# Fitting an antibody to the loops of an MBL fold metallo-hydrolase

How does an antibody grip a site made largely of loops, where aromatic rings lie among charged side chains and exposed backbone? It has to cover the greasy patches while finding partners for the polar groups it buries. Here the target is an MBL fold metallo-hydrolase from Thermodesulfobacteriota, and the binder is an antibody Fv.

Target sequence: MHIRSFQVSAYETNCYLVSKGTEAIVIDPGDDCPALVETIAKEQLHVTHIIITHTHLDHFYGAMRLSQSTGAKIYIHPDDEVLIDQEISTWKECMYSESCGPIDHEPLPCGTYHFLEEKCEVMLTPGHTPGSVTLYFPELSLVFVGDVIFQRSVGRHDLPGGDYQTLMASIHNVILPLPDSTTLYTGHGPTTTVGSEKQFNPFIR

Starting antibody: VH: QVQLQESGPGLVKPSQTLSLTCTVSGYITDDPYEDNWIRQHPGKGLEWIGYISYDEDTTYNPSLKSRVTISRDTSKNQFSLKLSSVTAADTAVYYCARDEYAIEYWGQGTLVTVSS VL: DVVMTQSPLSLPVTLGQPASISCRSSQSLVLLYMVITTEWFQQRPGQSPRLLIYGISDRFSGVPDRFSGSGSGTDFTLKISRVEAEDVGVYYCYQEFFSSPTFGQGTKLEIK

Backbone model:
Amino acid sequence: MHIRSFQVSAYETNCYLVSKGTEAIVIDPGDDCPALVETIAKEQLHVTHIIITHTHLDHFYGAMRLSQSTGAKIYIHPDDEVLIDQEISTWKECMYSESCGPIDHEPLPCGTYHFLEEKCEVMLTPGHTPGSVTLYFPELSLVFVGDVIFQRSVGRHDLPGGDYQTLMASIHNVILPLPDSTTLYTGHGPTTTVGSEKQFNPFIR
Amino acid sequence: QVQLQESGPGLVKPSQTLSLTCTVSGYITDDPYEDNWIRQHPGKGLEWIGYISYDEDTTYNPSLKSRVTISRDTSKNQFSLKLSSVTAADTAVYYCARDEYAIEYWGQGTLVTVSS
Amino acid sequence: DVVMTQSPLSLPVTLGQPASISCRSSQSLVLLYMVITTEWFQQRPGQSPRLLIYGISDRFSGVPDRFSGSGSGTDFTLKISRVEAEDVGVYYCYQEFFSSPTFGQGTKLEIK
Repeated sequence: MHIRSFQVSAYETNCYLVSKGTEAIVIDPGDDCPALVETIAKEQLHVTHIIITHTHLDHFYGAMRLSQSTGAKIYIHPDDEVLIDQEISTWKECMYSESCGPIDHEPLPCGTYHFLEEKCEVMLTPGHTPGSVTLYFPELSLVFVGDVIFQRSVGRHDLPGGDYQTLMASIHNVILPLPDSTTLYTGHGPTTTVGSEKQFNPFIR
Repeated sequence: QVQLQESGPGLVKPSQTLSLTCTVSGYITDDPYEDNWIRQHPGKGLEWIGYISYDEDTTYNPSLKSRVTISRDTSKNQFSLKLSSVTAADTAVYYCARDEYAIEYWGQGTLVTVSS
Repeated sequence: DVVMTQSPLSLPVTLGQPASISCRSSQSLVLLYMVITTEWFQQRPGQSPRLLIYGISDRFSGVPDRFSGSGSGTDFTLKISRVEAEDVGVYYCYQEFFSSPTFGQGTKLEIK
């Protein structure tokens, strides 16, 4: 399985292209990304899912355009649906040049999935947003955490729908119990590991 | 404990490339870390130049980005700074440093003077 | 880009008295979604910088209890509860945002 990251928008959001063979998924297409589209075309990848870890605008702004160009549907946890319209309406404040318009999406309830024929546990990790999800691939020792945790930091809890105690519970009860060698693919910034953040992250003692 | 030591020429002519090496010794961890270059102009504060992460990704100060290259040689436990097209304004003490918690391991610093 | 602004830039203190140094980060788009991490460094005359505080408020190993860090949002503070002669030097705040790590201008602490 091949993971490529593309930093998109002024927020430098990590958009992930995850591929195996000729199939792919895209995680958090937060802006238009010509390099992503070129890679999909050059490698003749069939995008099966567009997955949004949480519904802050910088994680889904490009999702509808990518859906239209690839035919893939957009998947969002129902608990984050409450934020979608408000986030779209803030495009000027978020320094985008235009509204991305409404998005057509499918629900992504928690549970066991197979993406790219690989087992994935979709787990609810609220606190940054009410419907933030974590995508754990146990057999590959990797996890996509959106904005729940970062290298040496954590997501903000003081934005609409956020909550400090909920965020800390998600980190301590869902993320930190994963094996120490598990690679964390974050919404912003570099990758890290569960073990490294247990040892060095000052916000999660 | 991790120890860092800068090495390289103390005098560089204008328009040339400043080239420094940091040798890392002591306990080496498998945990993620960043190796940094930081400089301090005479009588001034600290200026971050850039880092190279444990997985070889680089990030540079935007004001210097066009002139900076940071690279790593893991077989020698070294990482290096190259700063091209130097002027007298690049005269500074140059530090290498490693970030695990934060930037907790620092070299002694080496003065590089840019003069004709 | 994030800019770290320190105040004051010069801090004369009587031995045994408290000292307080402020640091403010400018806003950036990255700051909208993550907790700002800040560090404090001490540079004694003729020495390399030394880490004092990381993660806003955690003392690094070997740092005396008289040093404390605090803050939230964009405003951060380093406090020294009782200044000692060995505390003379320049103090820097630092932030570790991935695309824009930056130091403050420094605060020179002196004994008057």

All structures and binding effects here are computed predictions, not experimental findings. Antibody residues are marked HC (heavy chain) or LC (light chain) and numbered sequentially along each chain; unmarked residues belong to the target. Each design is built on and compared with the reference, the best design so far.

## Design 1

Q: Is LC L32P predicted to be affinity-enhancing, affinity-reducing or affinity-neutral?

A: Strongly affinity-reducing, in the prediction. LC Leu32, in CDR-L1, rests against Tyr11 and makes a backbone hydrogen bond to Arg156. With proline, the antibody has no reliable modelled placement. Proline lacks an amide hydrogen and restricts the backbone, so it may disrupt the loop's bonding or shape.

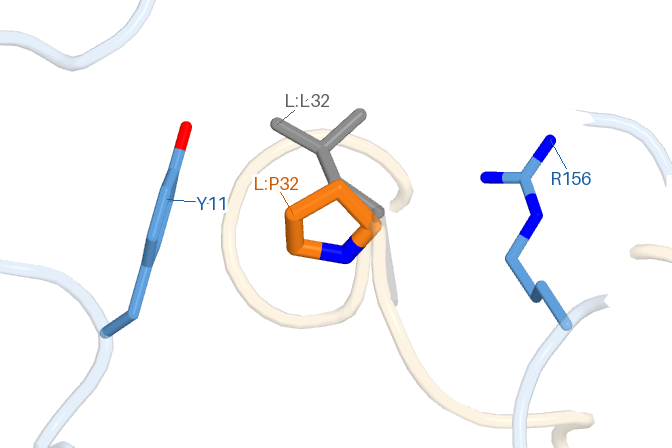
LC L32P beside target Tyr11 and Arg156, with the old side chain gray, the new one orange and target residues blue. These views use one predicted model apiece and draw its polar contacts as dashes; the text goes by what most predictions agree on, which may be fewer bonds.

## Design 2

Q: With LC Y33T + LC F98I, is modelled binding increased, decreased or unchanged?

A: It is predicted to be greatly decreased. LC Tyr33 touches Tyr11, His56, Asp58, His128 and Leu159. Threonine keeps only Tyr11 from that group, adds His188 and preserves the backbone bond to Arg156. In CDR-L3, LC Ile98 meets His188, Gly189 and Pro190, as phenylalanine does. Elsewhere, contacts from HC Glu100 to Phe200 and LC Tyr54 to Pro202 disappear. Neither replacement can be blamed alone.

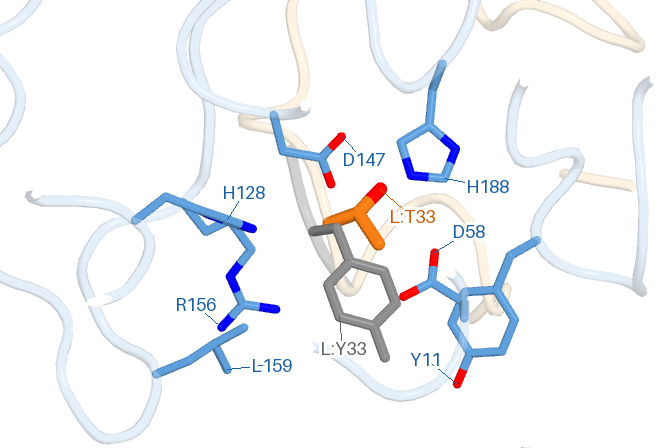
LC Y33T among target Tyr11, Asp58, His128, Arg156, Leu159 and His188.

## Design 3

Q: True or false: LC V35A + LC T37Q would cost the antibody some predicted binding.

A: True, and the predicted loss is large. LC Val35 hydrogen-bonds through the backbone to Ser153 and Val154 and nestles against Val154 and Phe203. LC Thr37 lies against Ser153 and Phe203. The variant cannot be placed with confidence. Alanine may leave a hydrophobic gap, or the longer glutamine may crowd the patch.

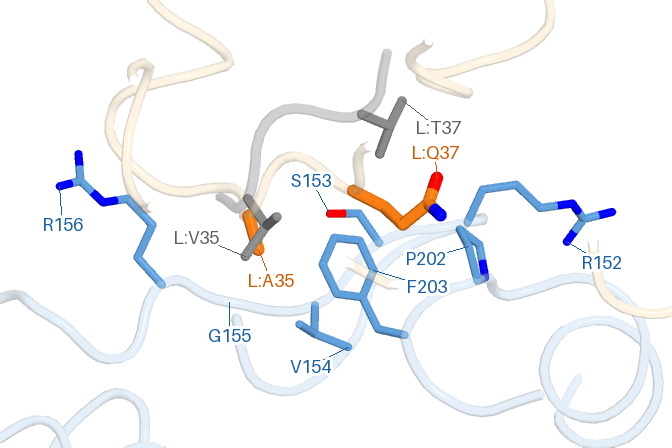
LC V35A + LC T37Q near target Ser153, Val154 and Phe203.

## Design 4

Q: Is the LC Y54D variant expected to be a stronger binder than the reference, or a weaker one?

A: A much weaker one, as modelled. The framework residue LC Tyr54 leans on Pro202. Aspartate trades that contact for a salt bridge to Arg205, and HC Glu100 loses touch with Phe200. The charge pair probably fails to repay the lost packing and the cost of stripping water from a carboxylate.

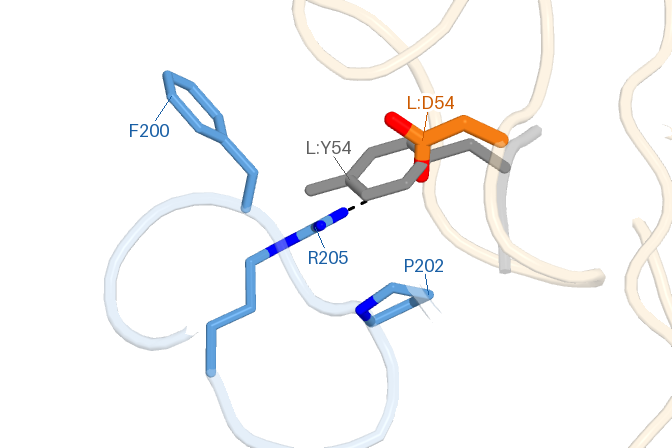
LC Y54D with target Phe200, Pro202 and Arg205.

## Design 5

Q: I'm worried LC L32P + LC M34I might wreck binding. Should I be?

A: Yes, binding is predicted to worsen sharply. In the reference, LC Leu32 engages Tyr11 and Arg156, and LC Met34 lies against Phe150. No dependable arrangement emerges for the variant. The proline is damaging alone in design 1, so this result says little about the isoleucine.

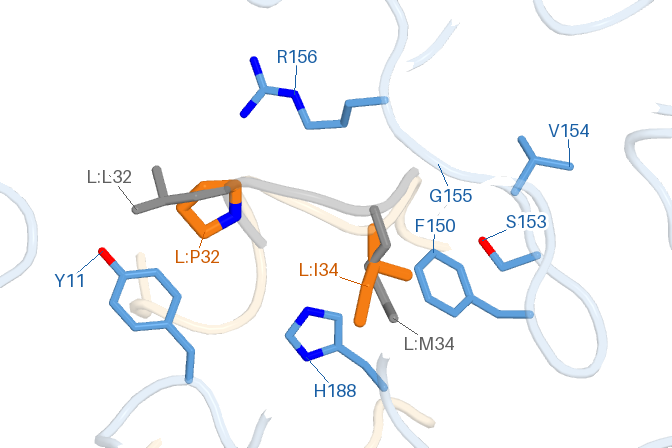
LC L32P + LC M34I near target Tyr11, Phe150, Arg156 and His188.

## Design 6

Q: Does HC D99E + LC M34I enhance predicted affinity, reduce it or leave it alone?

A: It reduces predicted affinity greatly. HC position 99, in CDR-H3, makes no lasting target contact with either acid. LC Ile34 keeps Phe150 and adds His188, while LC Val35 gains Arg156 and LC Tyr54 loses Pro202. These contacts do not explain so large a drop. Either the branched isoleucine or the longer glutamate might strain its loop.

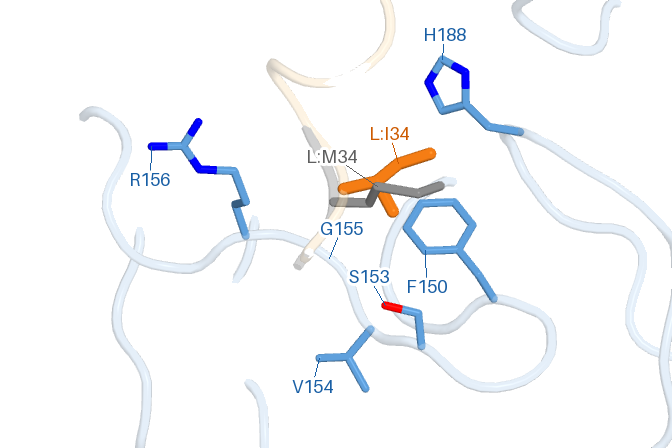
LC M34I beside target Phe150, Arg156 and His188.

## Design 7

Q: How would you classify computed binding after LC Y33G: increased, decreased or unchanged?

A: Greatly increased in the prediction, and this becomes the reference. Glycine gives up all of the tyrosine's packing but keeps the backbone-to-backbone bond with Arg156. LC Val30 gains a backbone hydrogen bond to Arg156, and LC Leu31 gains both a backbone bond and packing with Tyr11. Contacts from LC Leu29 to Met95 and LC Phe98 to Gly189 lapse.

Glycine plausibly lets the loop settle closer, through its backbone freedom or by vacating the polar pocket around His56, Asp58 and His128. The branched threonine of design 2 would not offer the same freedom.

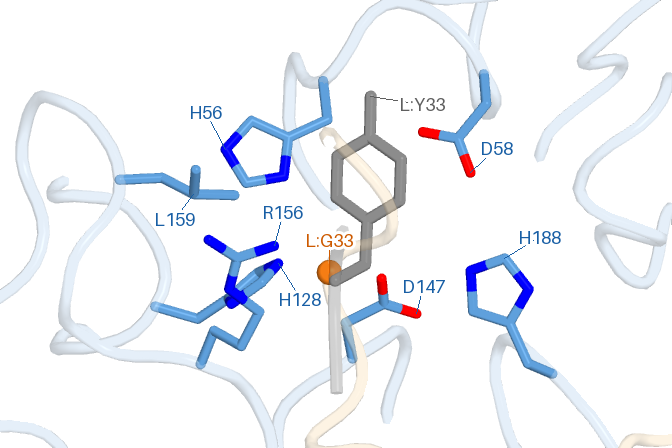
LC Y33G with target His56, Asp58, His128, Arg156 and Leu159.

## Design 8

Q: True or false: HC E34L is expected to sacrifice some binding.

A: False; predicted binding is about the same, and the reference stands. HC Glu34, in CDR-H1, hydrogen-bonds to Gln151. Leucine instead touches Pro190, and LC Phe98 regains Gly189. Nonpolar contact seems to offset the lost polar bond.

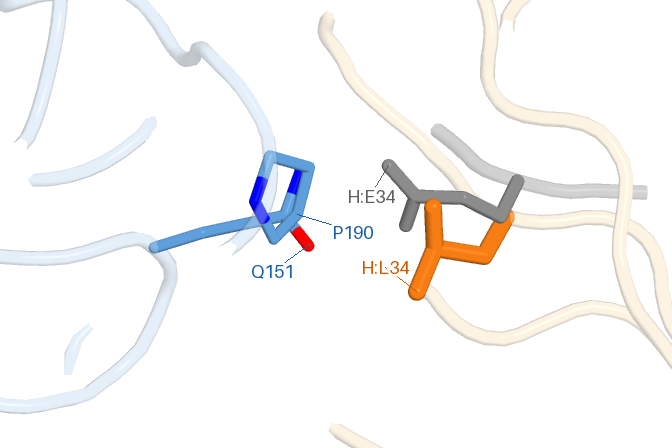
HC E34L near target Gln151 and Pro190.

## Design 9

Q: Which better describes HC E100Q in the prediction: a stronger binder than the reference, or a weaker one?

A: Neither; it is predicted to bind about equally and is not carried forward. Both residues at this CDR-H3 position make a backbone hydrogen bond to Arg152 and rest on Phe200. Their shapes are similar, which suggests that the negative charge matters little.

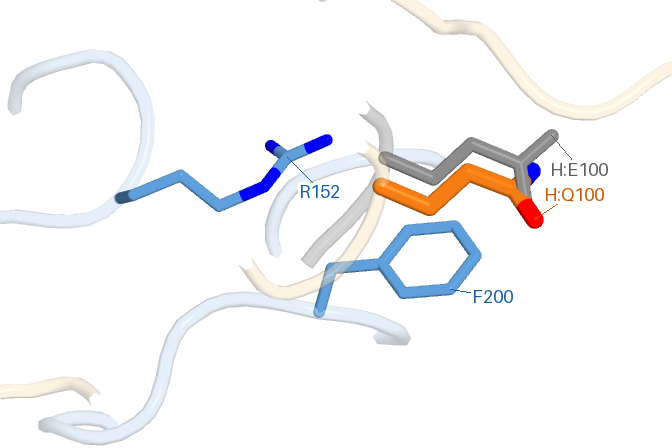
HC E100Q beside target Arg152 and Phe200.

## Design 10

Q: Should I worry that HC P32F + LC L29Y might spoil binding?

A: No, binding is predicted to improve, and both replacements enter the reference. HC Phe32 keeps the proline's contacts with Thr193 and Ser196 and adds a backbone hydrogen bond to Arg152, perhaps because the backbone is freed from proline's ring. LC Tyr29 meets Tyr11 as leucine does, but offers an aromatic face. This comparison cannot divide the credit.

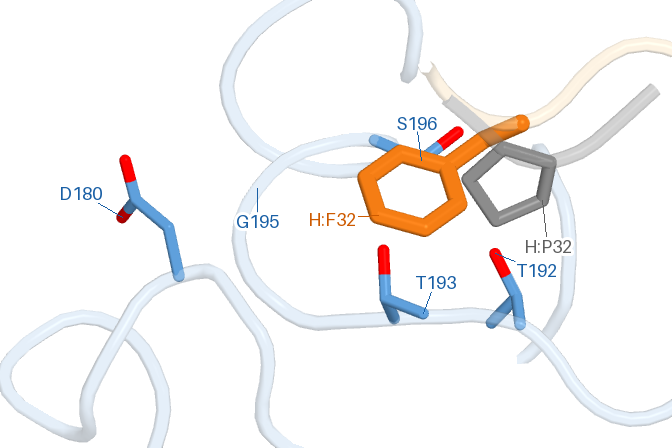
HC P32F near target Thr192, Thr193 and Ser196.

## Design 11

Q: Which predicted category fits LC L32P + LC V35A: affinity-enhancing, affinity-reducing or affinity-neutral?

A: Affinity-reducing, by a wide computed margin. LC Leu32 now touches Tyr11 and His188, while LC Val35 touches Val154, Arg156 and Phe203, and both make backbone hydrogen bonds. The variant yields no trustworthy complex. Proline alone could account for this, given design 1.

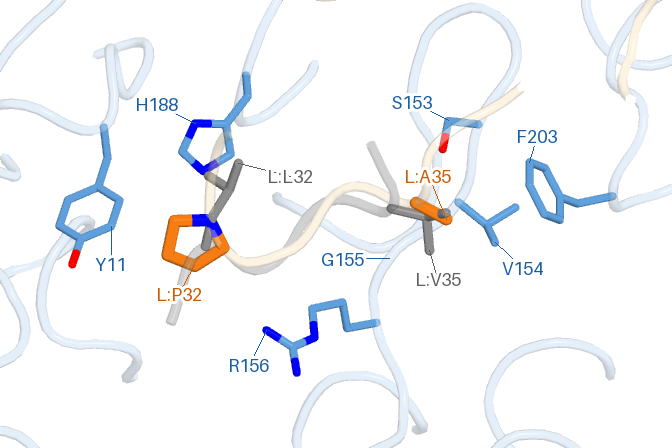
LC L32P + LC V35A among target Tyr11, Val154, Arg156, His188 and Phe203.

## Design 12

Q: Does LC Y29R + LC V35A leave expected binding increased, decreased or unchanged?

A: Expected binding is heavily decreased. The antibody's position becomes too uncertain to assign new contacts. Arginine puts a flexible, charged chain where LC Tyr29 meets Tyr11, and alanine trims the side chain facing Val154 and Phe203. Every design containing LC V35A fares badly, which casts suspicion on it, although it is never tested alone.

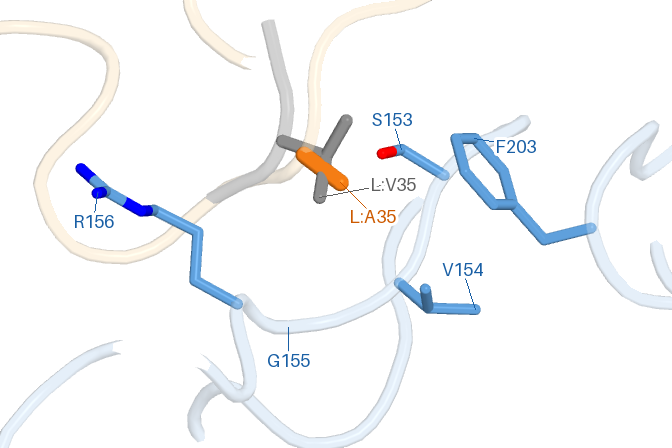
LC V35A beside target Ser153, Val154, Arg156 and Phe203.

## Design 13

Q: True or false: HC E100Q + LC Y29L would give up some modelled binding.

A: True, predicted binding falls. HC Gln100 retains Arg152 and Phe200, and LC Leu29 still touches Tyr11. LC Ser28 even gains a backbone bond to Tyr11 and contact with Met95, so the contacts do not explain the decline. Because HC E100Q is neutral in design 9, the likelier cause is losing LC Tyr29, whose ring may suit Tyr11 better than leucine or arginine does.

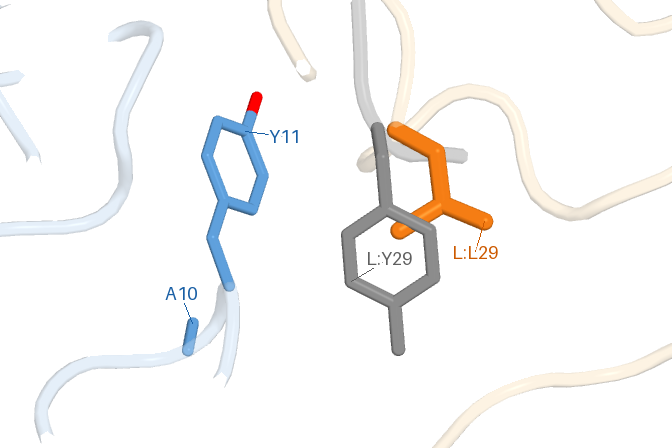
LC Y29L near target Ala10 and Tyr11.

## Design 14

Q: Is LC V30I modelled as a stronger binder than the reference, or a weaker one?

A: Neither; predicted binding is roughly equivalent, so valine stays. Both residues make the backbone hydrogen bond to Arg156, an interaction that should gain little from an extra carbon. HC Asp31 picks up contact with Phe200 without evident benefit.

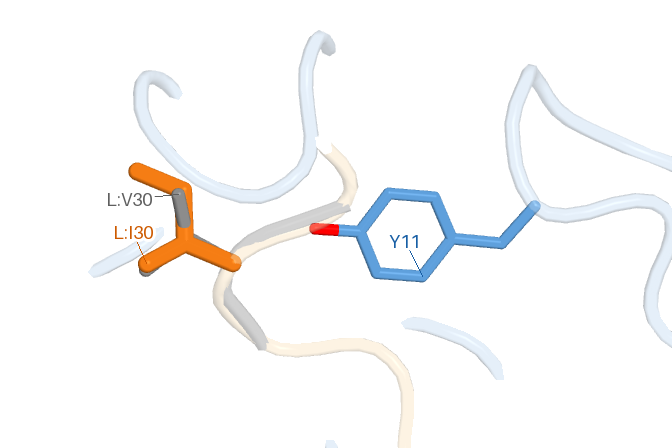
LC V30I beside target Tyr11.

## What this target wants

The overall best is design 10, carrying HC P32F + LC L29Y + LC Y33G. It is predicted to bind far better than the starting antibody, and its interface is modelled with confidence.

Final antibody: VH: QVQLQESGPGLVKPSQTLSLTCTVSGYITDDFYEDNWIRQHPGKGLEWIGYISYDEDTTYNPSLKSRVTISRDTSKNQFSLKLSSVTAADTAVYYCARDEYAIEYWGQGTLVTVSS VL: DVVMTQSPLSLPVTLGQPASISCRSSQSYVLLGMVITTEWFQQRPGQSPRLLIYGISDRFSGVPDRFSGSGSGTDFTLKISRVEAEDVGVYYCYQEFFSSPTFGQGTKLEIK

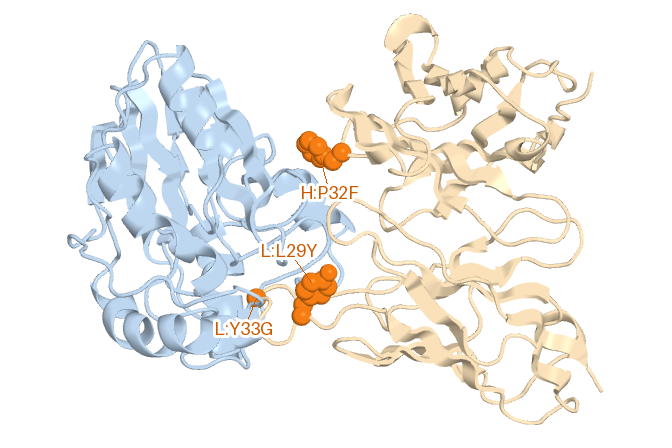
The whole final complex, with the target pale blue, the antibody pale orange and side chains that differ from the start as orange spheres.

The predictions favor an interface centred on CDR-L1, with backbone hydrogen bonds to Tyr11, Ser153, Val154 and Arg156. Glycine is preferred at LC position 33, flanked by hydrophobic side chains: LC Leu31 and LC Leu32 against Tyr11, LC Met34 against Phe150, and LC Val35 against Val154 and Phe203. Aromatic residues at LC 29 and HC 32 are favored as a pair, with clearer support for the tyrosine.

Around that loop, LC Tyr54 meets Pro202 and Arg205, LC Asp58 forms a salt bridge with Arg205, LC Phe98 touches Tyr11 and Glu12, and HC Glu100 and HC Tyr101 cover Phe200. Leucine at HC 34, glutamine at HC 100 and isoleucine at LC 30 each appear tolerated.

The predictions argue against proline at LC 32 and aspartate at LC 54. Less certainly, since they appear only in combinations, they also disfavor alanine at LC 35 and isoleucine at LC 34. Above all, they favor side chains that let the CDR-L1 backbone reach its partners, even when that means giving up a large, well-packed ring.